# A nanobody against Bacillota ribonuclease HII

The starting design is a 115-residue nanobody (VHH) that the modeling cannot place with confidence anywhere on its target, ribonuclease HII from Bacillota. Every structure and binding effect described here is computed, and none is measured.

Target sequence: MFENYEKDYSKMGFKDIVGIDEVGRGTLFGDVVACAIIMPMDLRIEGIKDSKKLTEKKREKLYEIILEEALAVGVGRVDSDTIDKINIRMATHLAMSKAISNLRDRNGDEVTPDILLIDAEKIESEFTQVSIVKGDDKCYSIACASIVAKVYRDRLCKLWAKEYPGYGLERHKGYATKLHREAIKLYGPSDMHRKSFLKNIGDW

Starting nanobody: EVQLVESGGGLVQTGDSLRLSCAASGSTISPTRMAWFRQAPGKQRELVARVYRSGVTLYADFAKVRFTISRDTAKQTVYLQMSSLRPEDTAVYYCAVTYGRFEYWGQGTQVTVSS

In silico complex, binder last:
């Protein structure tokens, strides 16, 4: 059950209340992806919950509905090379900052946030922000952002699986499953693998 | 041409239930989404609930607990089951259906809830 973060901040005078979450922080392969989203205040899509608790088919259906109902959406991504250079925590913050800067309403116009509701992170930003522990379980707009980010990145993984066949990316989405680790041992890491995450590959 | 026939409205007492229905005809394709709106005197029309072709539903906060939207695809009909009615639910309830980018509206059905 979601808490009333959006309504509470609206009562305090904030209008453009942005929910933010990321996906792909823990993967061995590819981009970390973040989504920033503004959802209607008084409307709730049924079935929204933590993206990890949804089937892929249900996430895809909800993704389309979320985008149709959203007032504004922005997506940001940071590649594996940058992750290796600046570390995953800073890369995640950068992806979130990019998602915010890419925030566009239904007309394609830029949207300036009044307040950011962020899942468990605090970023460098000029905007007022609130870090919410387990925000994707507690905050409706963060949960919507998590679904958008998850589906967006899963679709990238399907494309990446065609470019880098044999690693199983279409199944494990870049996570360190047994299948993924065995493929890395067999074929070696690709140029999209996060080399900084693979320093202990001999222990696998 | 698309025609929408709403029914089920009327005068009821606080605490009663009503079931609104809206049958769409005049099209060979299934609607992309179907919805109920309401408009109380002197107020703006507001969304009550929507159901997509996929079966996903969306509710306004005031409707989430007491109202249930559903559809019968074979009959091209959308329903609104309203429970525990209150005087503030008094309004004209409108059916809306969407076929791609085209949206069609019913004439509305009056729901009046007395105390």

Residues are numbered sequentially along each chain, without an antibody numbering scheme. Swaps are always in the binder, and each mutant is built from and compared with the incumbent, the best design up to that point.

## CDR2 and its neighbors

Carrying T57→L, the binder is predicted to hold the target more strongly than the starting design does. A defined pose appears, in which CDR2 residue L57 lies against target loop residue E46 and the two backbones share a hydrogen bond. Leucine's longer, nonpolar side chain may cover the glutamate's methylene groups better than threonine can. This mutant becomes the incumbent.

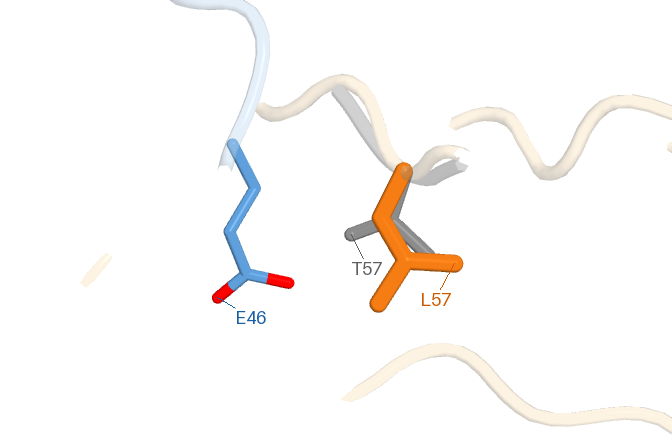
T57→L beside target E46, with the old side chain in gray, the new one in orange and the target's residues in blue. Here and below, any dashes link polar atoms that lie close in one sampled model; the text counts only contacts that most of the models share.

Consider R53→D with V56→I. Relative to the incumbent, predicted affinity rises, and both swaps are kept. Binder V56 rests on L62 and I65 of a target helix, and isoleucine, one carbon larger, also reaches target K61. Position 53 has no lasting contact as either residue. Fuller hydrophobic packing is a plausible cause, though the charge reversal could contribute from a distance.

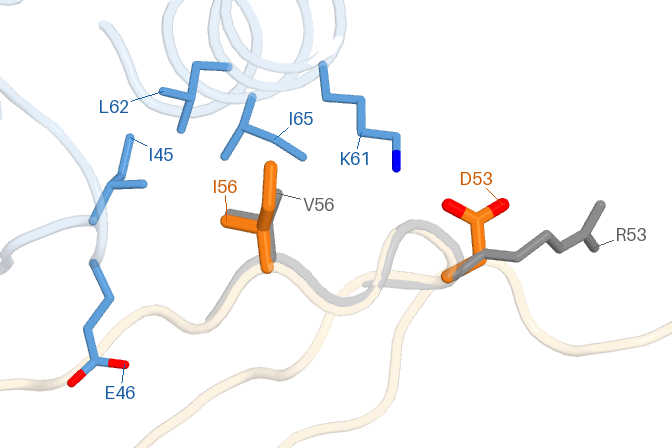
V56→I and R53→D, with target I45, E46, K61, L62 and I65.

Y52→N rates as a heavy loser for predicted binding. In the incumbent, this CDR2 tyrosine leans on target I65 and hydrogen-bonds to target E69, while the mutant has no reliable pose. Asparagine can also form hydrogen bonds, but probably lacks the reach and broad face to serve both partners.

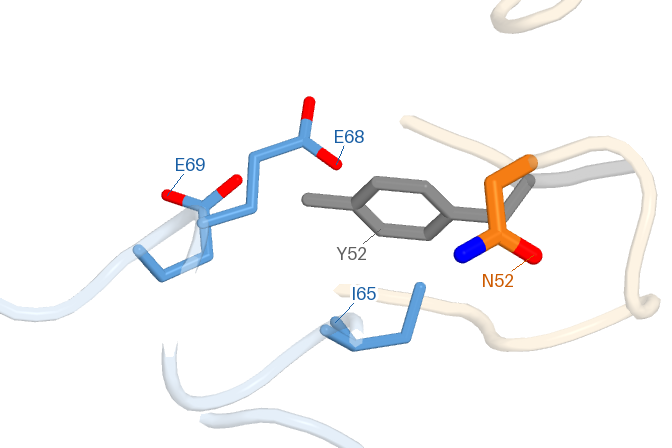
Y52→N laid onto the earlier design's pose, near target I65, E68 and E69.

Modeling suggests that, upon R33→Y and I56→V, the binder loses much of its affinity. The swaps remove a salt bridge from CDR1 residue R33 to target E68 and shrink the side chain covering target K61, L62 and I65. No clear placement survives. Valine at 56 has already supported a pose, so suspicion leans toward R33→Y, but neither swap is tested alone.

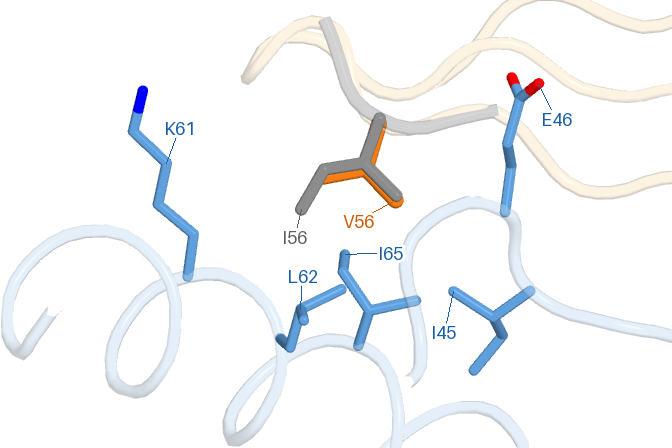
I56→V, with target I45, E46, K61, L62 and I65.

For L57→N, the predicted effect on binding is about nil, and the incumbent keeps leucine. Asparagine preserves both the backbone hydrogen bond and the packing with target E46 and adds a further hydrogen bond to it, while binder Y59 loses touch with E46. Gain and loss may cancel. Leucine and asparagine have similar outlines, so shape may matter more here than polarity.

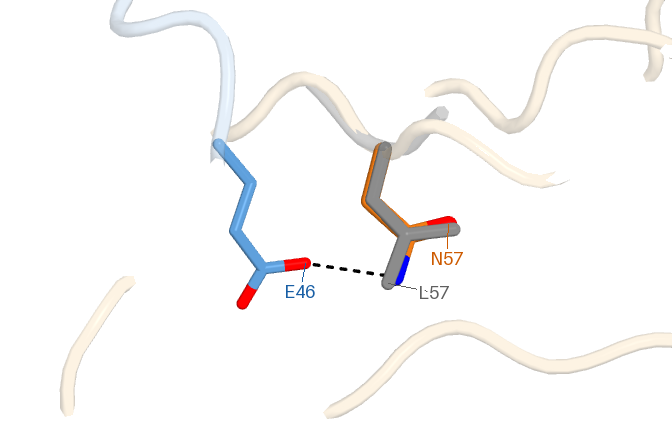
L57→N next to target E46.

## Target E69 and the strand at R44

With Y52→R and Y59→H, the binder forms a far weaker predicted interaction than the incumbent. The mutant cannot be placed reliably. It gives up the ring that meets target I65 and E69, and it alters Y59, which touches target E46 and pairs backbone to backbone with target strand residue R44. Histidine could in principle keep that pairing, but this mutant cannot apportion the blame.

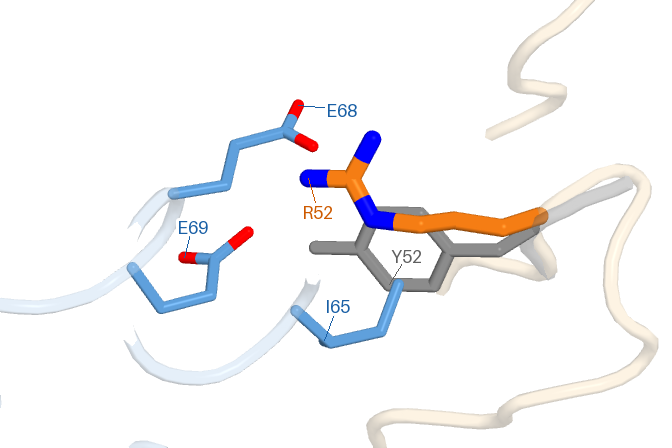
Y52→R laid onto the earlier design's pose, with target I65, E68 and E69.

Consider Y52→R alone. Computed affinity falls far below the incumbent's, again without a settled pose, so this swap is enough to account for the previous result. Arginine looks like a natural partner for target E69, yet a flexible, charged chain is probably a poor substitute for a flat ring over target I65.

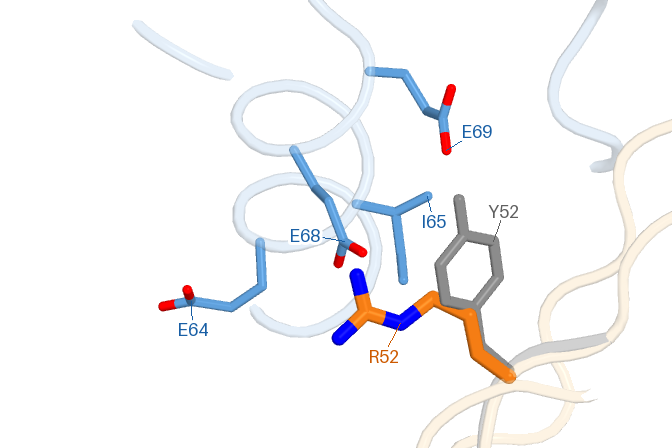
Y52→R laid onto the earlier design's pose, among target E64, I65, E68 and E69.

R50→S with L57→S counts as a major loser for predicted binding. In the incumbent, binder R50 forms a salt bridge with target E69 and L57 covers target E46. Serine is uncharged and probably too short for either job, and the pose becomes uncertain. Either swap, or both, could be responsible.

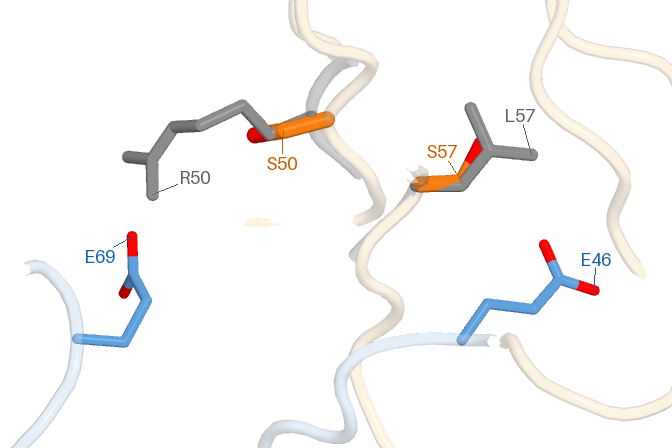
L57→S and R50→S, with target E46 and E69.

In the model, S54→T with Y59→P costs the binder a great deal of affinity. Binder S54 ordinarily sits against target K61, and Y59 meets target R44 and E46, but the mutant finds no dependable position. Proline has no backbone NH and suits strand pairing poorly, which makes it a likely culprit. Threonine's extra methyl beside K61 is not ruled out.

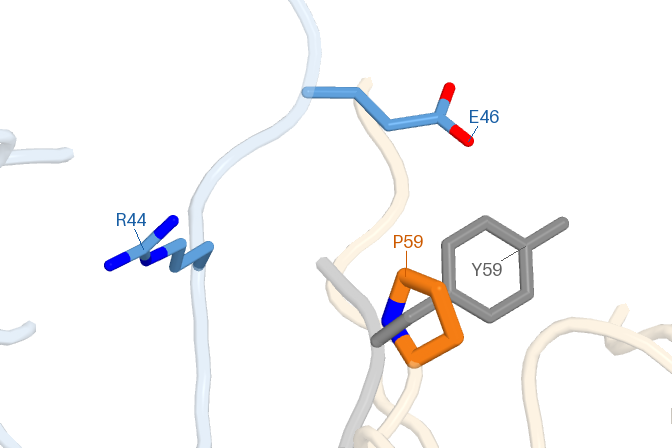
Y59→P, with target R44 and E46.

The prediction for Y52→Q is strongly unfavorable. Glutamine is longer than asparagine and might be expected to reach target E69, but no convincing complex forms. Hydrogen-bonding ability evidently cannot stand in for tyrosine, perhaps because an amide offers target I65 so little nonpolar surface.

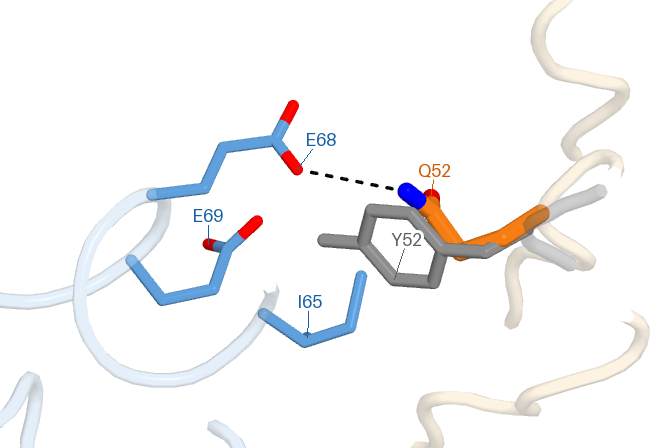
Y52→Q, with target I65, E68 and E69.

Carrying Y52→L and Y59→W, the binder is expected to engage the target far more weakly than the incumbent. Leucine offers nonpolar surface to target I65 but cannot hydrogen-bond to target E69, and tryptophan adds bulk beside target R44 and E46. The pose is lost. This fits a need for both of tyrosine's features at 52, although the second swap clouds the reading.

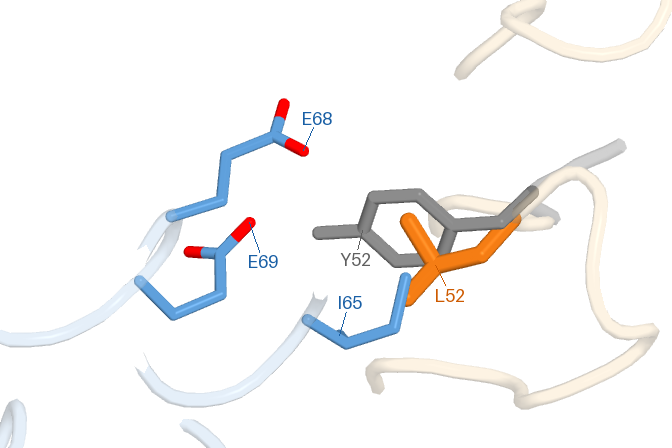
Y52→L laid onto the earlier design's pose, near target I65, E68 and E69.

## The target helix from K61 to E68

Consider S54→N. Predicted affinity climbs far above the incumbent's, and this mutant takes over. Where serine only rests against target K61, asparagine hydrogen-bonds to the lysine's backbone through its side chain, and to the lysine through its own backbone. It also touches both K61 and target I65. The amide seems to have the right reach to fasten CDR2 to the helix, easily outweighing the loss of binder Y59's contact with target E46.

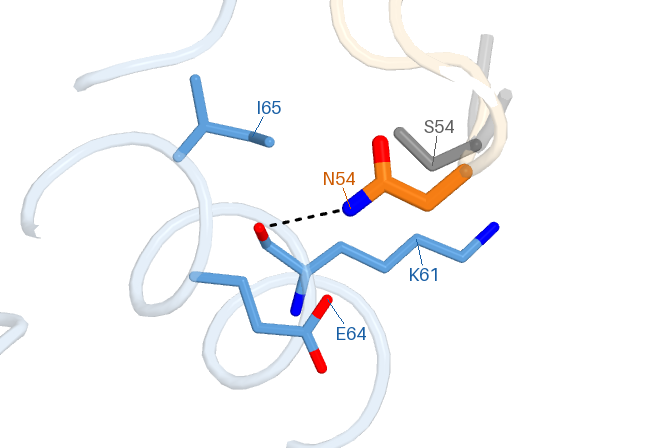
S54→N, with target K61, E64 and I65.

R33→Y with N54→R comes out as a severe loser for modeled binding. The swaps take away the salt bridge to target E68 and the amide that grips target K61, leaving no trustworthy pose. A long, positive arginine beside a lysine is plausibly a poor fit. However, R33→Y has now appeared in both of its pairings with a large loss, so it may share the responsibility.

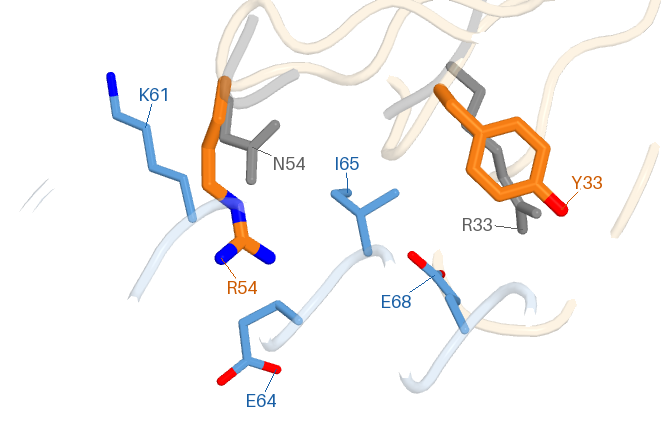
N54→R and R33→Y, with target K61, E64, I65 and E68.

Modeling indicates that the binder gains affinity upon T32→H and R33→S, and the pair is carried forward. In CDR1, T32 has no persistent contact, whereas histidine lies against target E68 and hydrogen-bonds to it. S33 makes no regular contact, so R33's salt bridge to E68 is gone, and binder R50's bridge to target E69 lapses too. Both bridges are therefore dispensable in this setting. The histidine may more than replace them, or the small serine may make room for it; the effects are not separated.

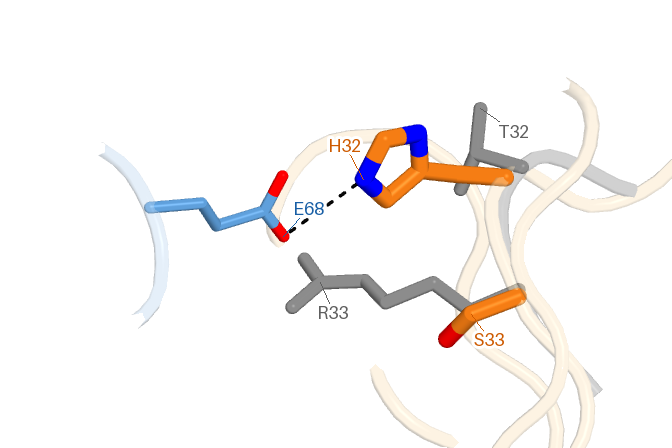
T32→H and R33→S, with target E68.

For H32→Y with N54→S, the computed effect is sharply unfavorable. Tyrosine at 32 reproduces histidine's packing and hydrogen bond with target E68. Serine at 54 still touches target K61, but loses the hydrogen bonds to it and the contact with target I65. Since S54→N alone brought a large predicted gain, undoing it is the likelier cause.

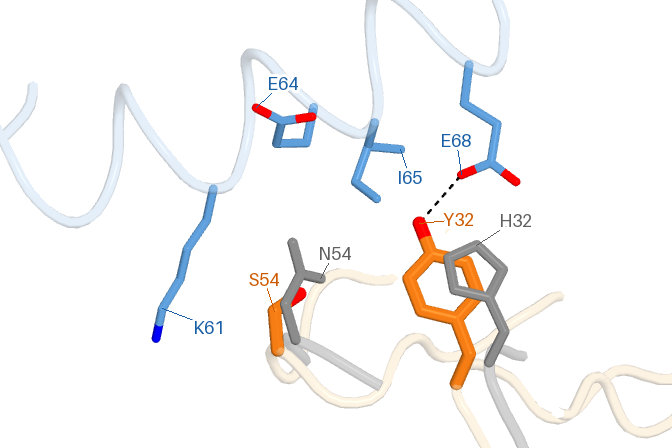
N54→S and H32→Y, with target K61, E64, I65 and E68.

## The nonpolar side chains of CDR2

With I56→L and L57→I, the binder's predicted interaction is much weaker than the incumbent's. L56 meets the same target residues as before: K61, L62 and I65. I57 keeps the backbone hydrogen bond with target E46 but no longer lies against that residue, while binder Y59 regains its contact there. Such modest changes do not explain so large a drop. Moving the branch points may spoil the fit at either position.

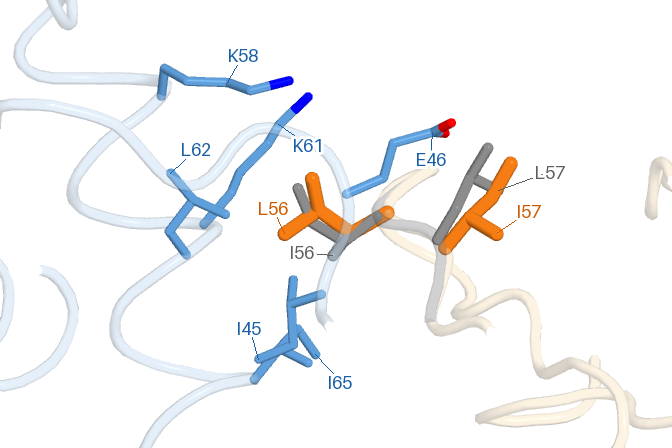
I56→L and L57→I, with target I45, E46, K58, K61, L62 and I65.

Consider Y52→M. Affinity is predicted to drop steeply, and the binder's placement becomes doubtful. In this incumbent, Y52 lies across target I65 and E68 while hydrogen-bonding to target E69. Methionine is long and nonpolar but has neither ring nor hydroxyl, so hydrophobic bulk alone appears insufficient.

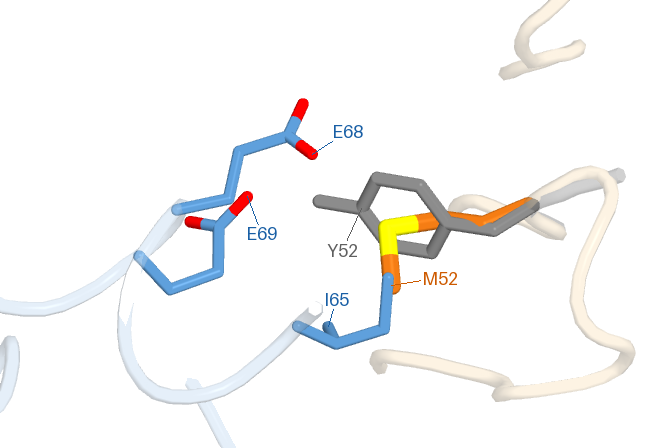
Y52→M laid onto the earlier design's pose, with target I65, E68 and E69.

L58→D with Y59→W ranks as a serious loser for predicted binding. Binder L58 nestles among target strand residues L43, R44 and I45 and target helix residue E69, while Y59 pairs with the R44 backbone. The mutant has no credible pose. Burying a carboxylate among nonpolar groups and next to a glutamate is probably costly, though tryptophan may add to the damage.

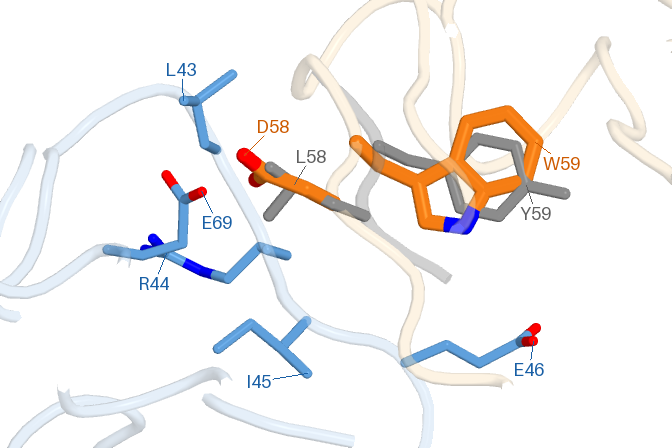
L58→D and Y59→W laid onto the earlier design's pose, with target L43, R44, I45, E46 and E69.

## The whole interface

The best design overall is the incumbent established by T32→H and R33→S, which also carries R53→D, S54→N, V56→I and T57→L. It has a confidently modeled interface and is predicted to bind far better than the starting design.

Final nanobody: EVQLVESGGGLVQTGDSLRLSCAASGSTISPHSMAWFRQAPGKQRELVARVYDNGILLYADFAKVRFTISRDTAKQTVYLQMSSLRPEDTAVYYCAVTYGRFEYWGQGTQVTVSS

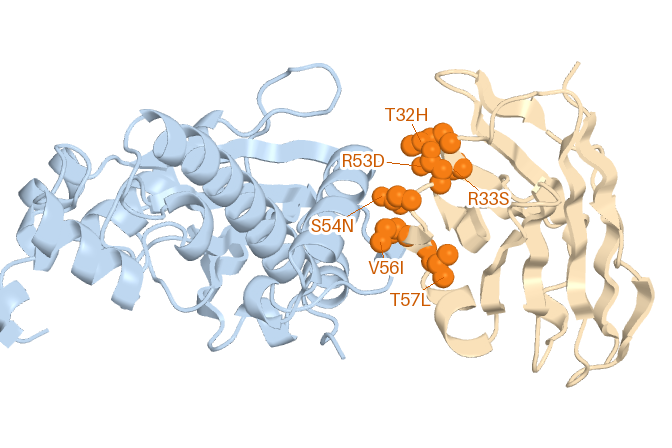
The whole final complex, with the target in pale blue, the binder in pale orange and side chains that differ from the start as orange spheres.

The predictions favor a binder whose CDR2 spans the target's K61–E69 helix face and the neighboring L43–E46 stretch. On the helix, the best-supported choices are tyrosine at binder position 52, apparently for its ring over I65 and its hydroxyl at E69, and asparagine at 54 for hydrogen bonding with K61. Isoleucine at 56 covers the nonpolar patch around L62 and I65, and histidine at 32, alongside serine at 33, engages E68. Both of those choices rest on paired swaps.

Along the strand, the predictions favor backbone pairing from binder positions 57 and 59 to target E46 and R44, with L58 filling the space between strand and helix. Leucine and asparagine serve about equally at 57. In the framework, binder L47 touches target L43, and binder D61 forms a salt bridge with target K7 and a backbone hydrogen bond with target D42. Like charges sit close together at binder D61 and target D42, and at binder K64 and target R44, but no swap tests them.

The clearest thing to avoid is replacing Y52 with a nonaromatic residue, whether polar, charged or hydrophobic, followed by returning to serine at 54. Paired swaps also counsel caution over tyrosine at 33, arginine at 54, an acid at 58, proline or tryptophan at 59, and exchanging the isoleucine and leucine at 56 and 57. Overall, the predictions favor close fit and well-placed hydrogen bonds over simply setting positive charges against this target's glutamates.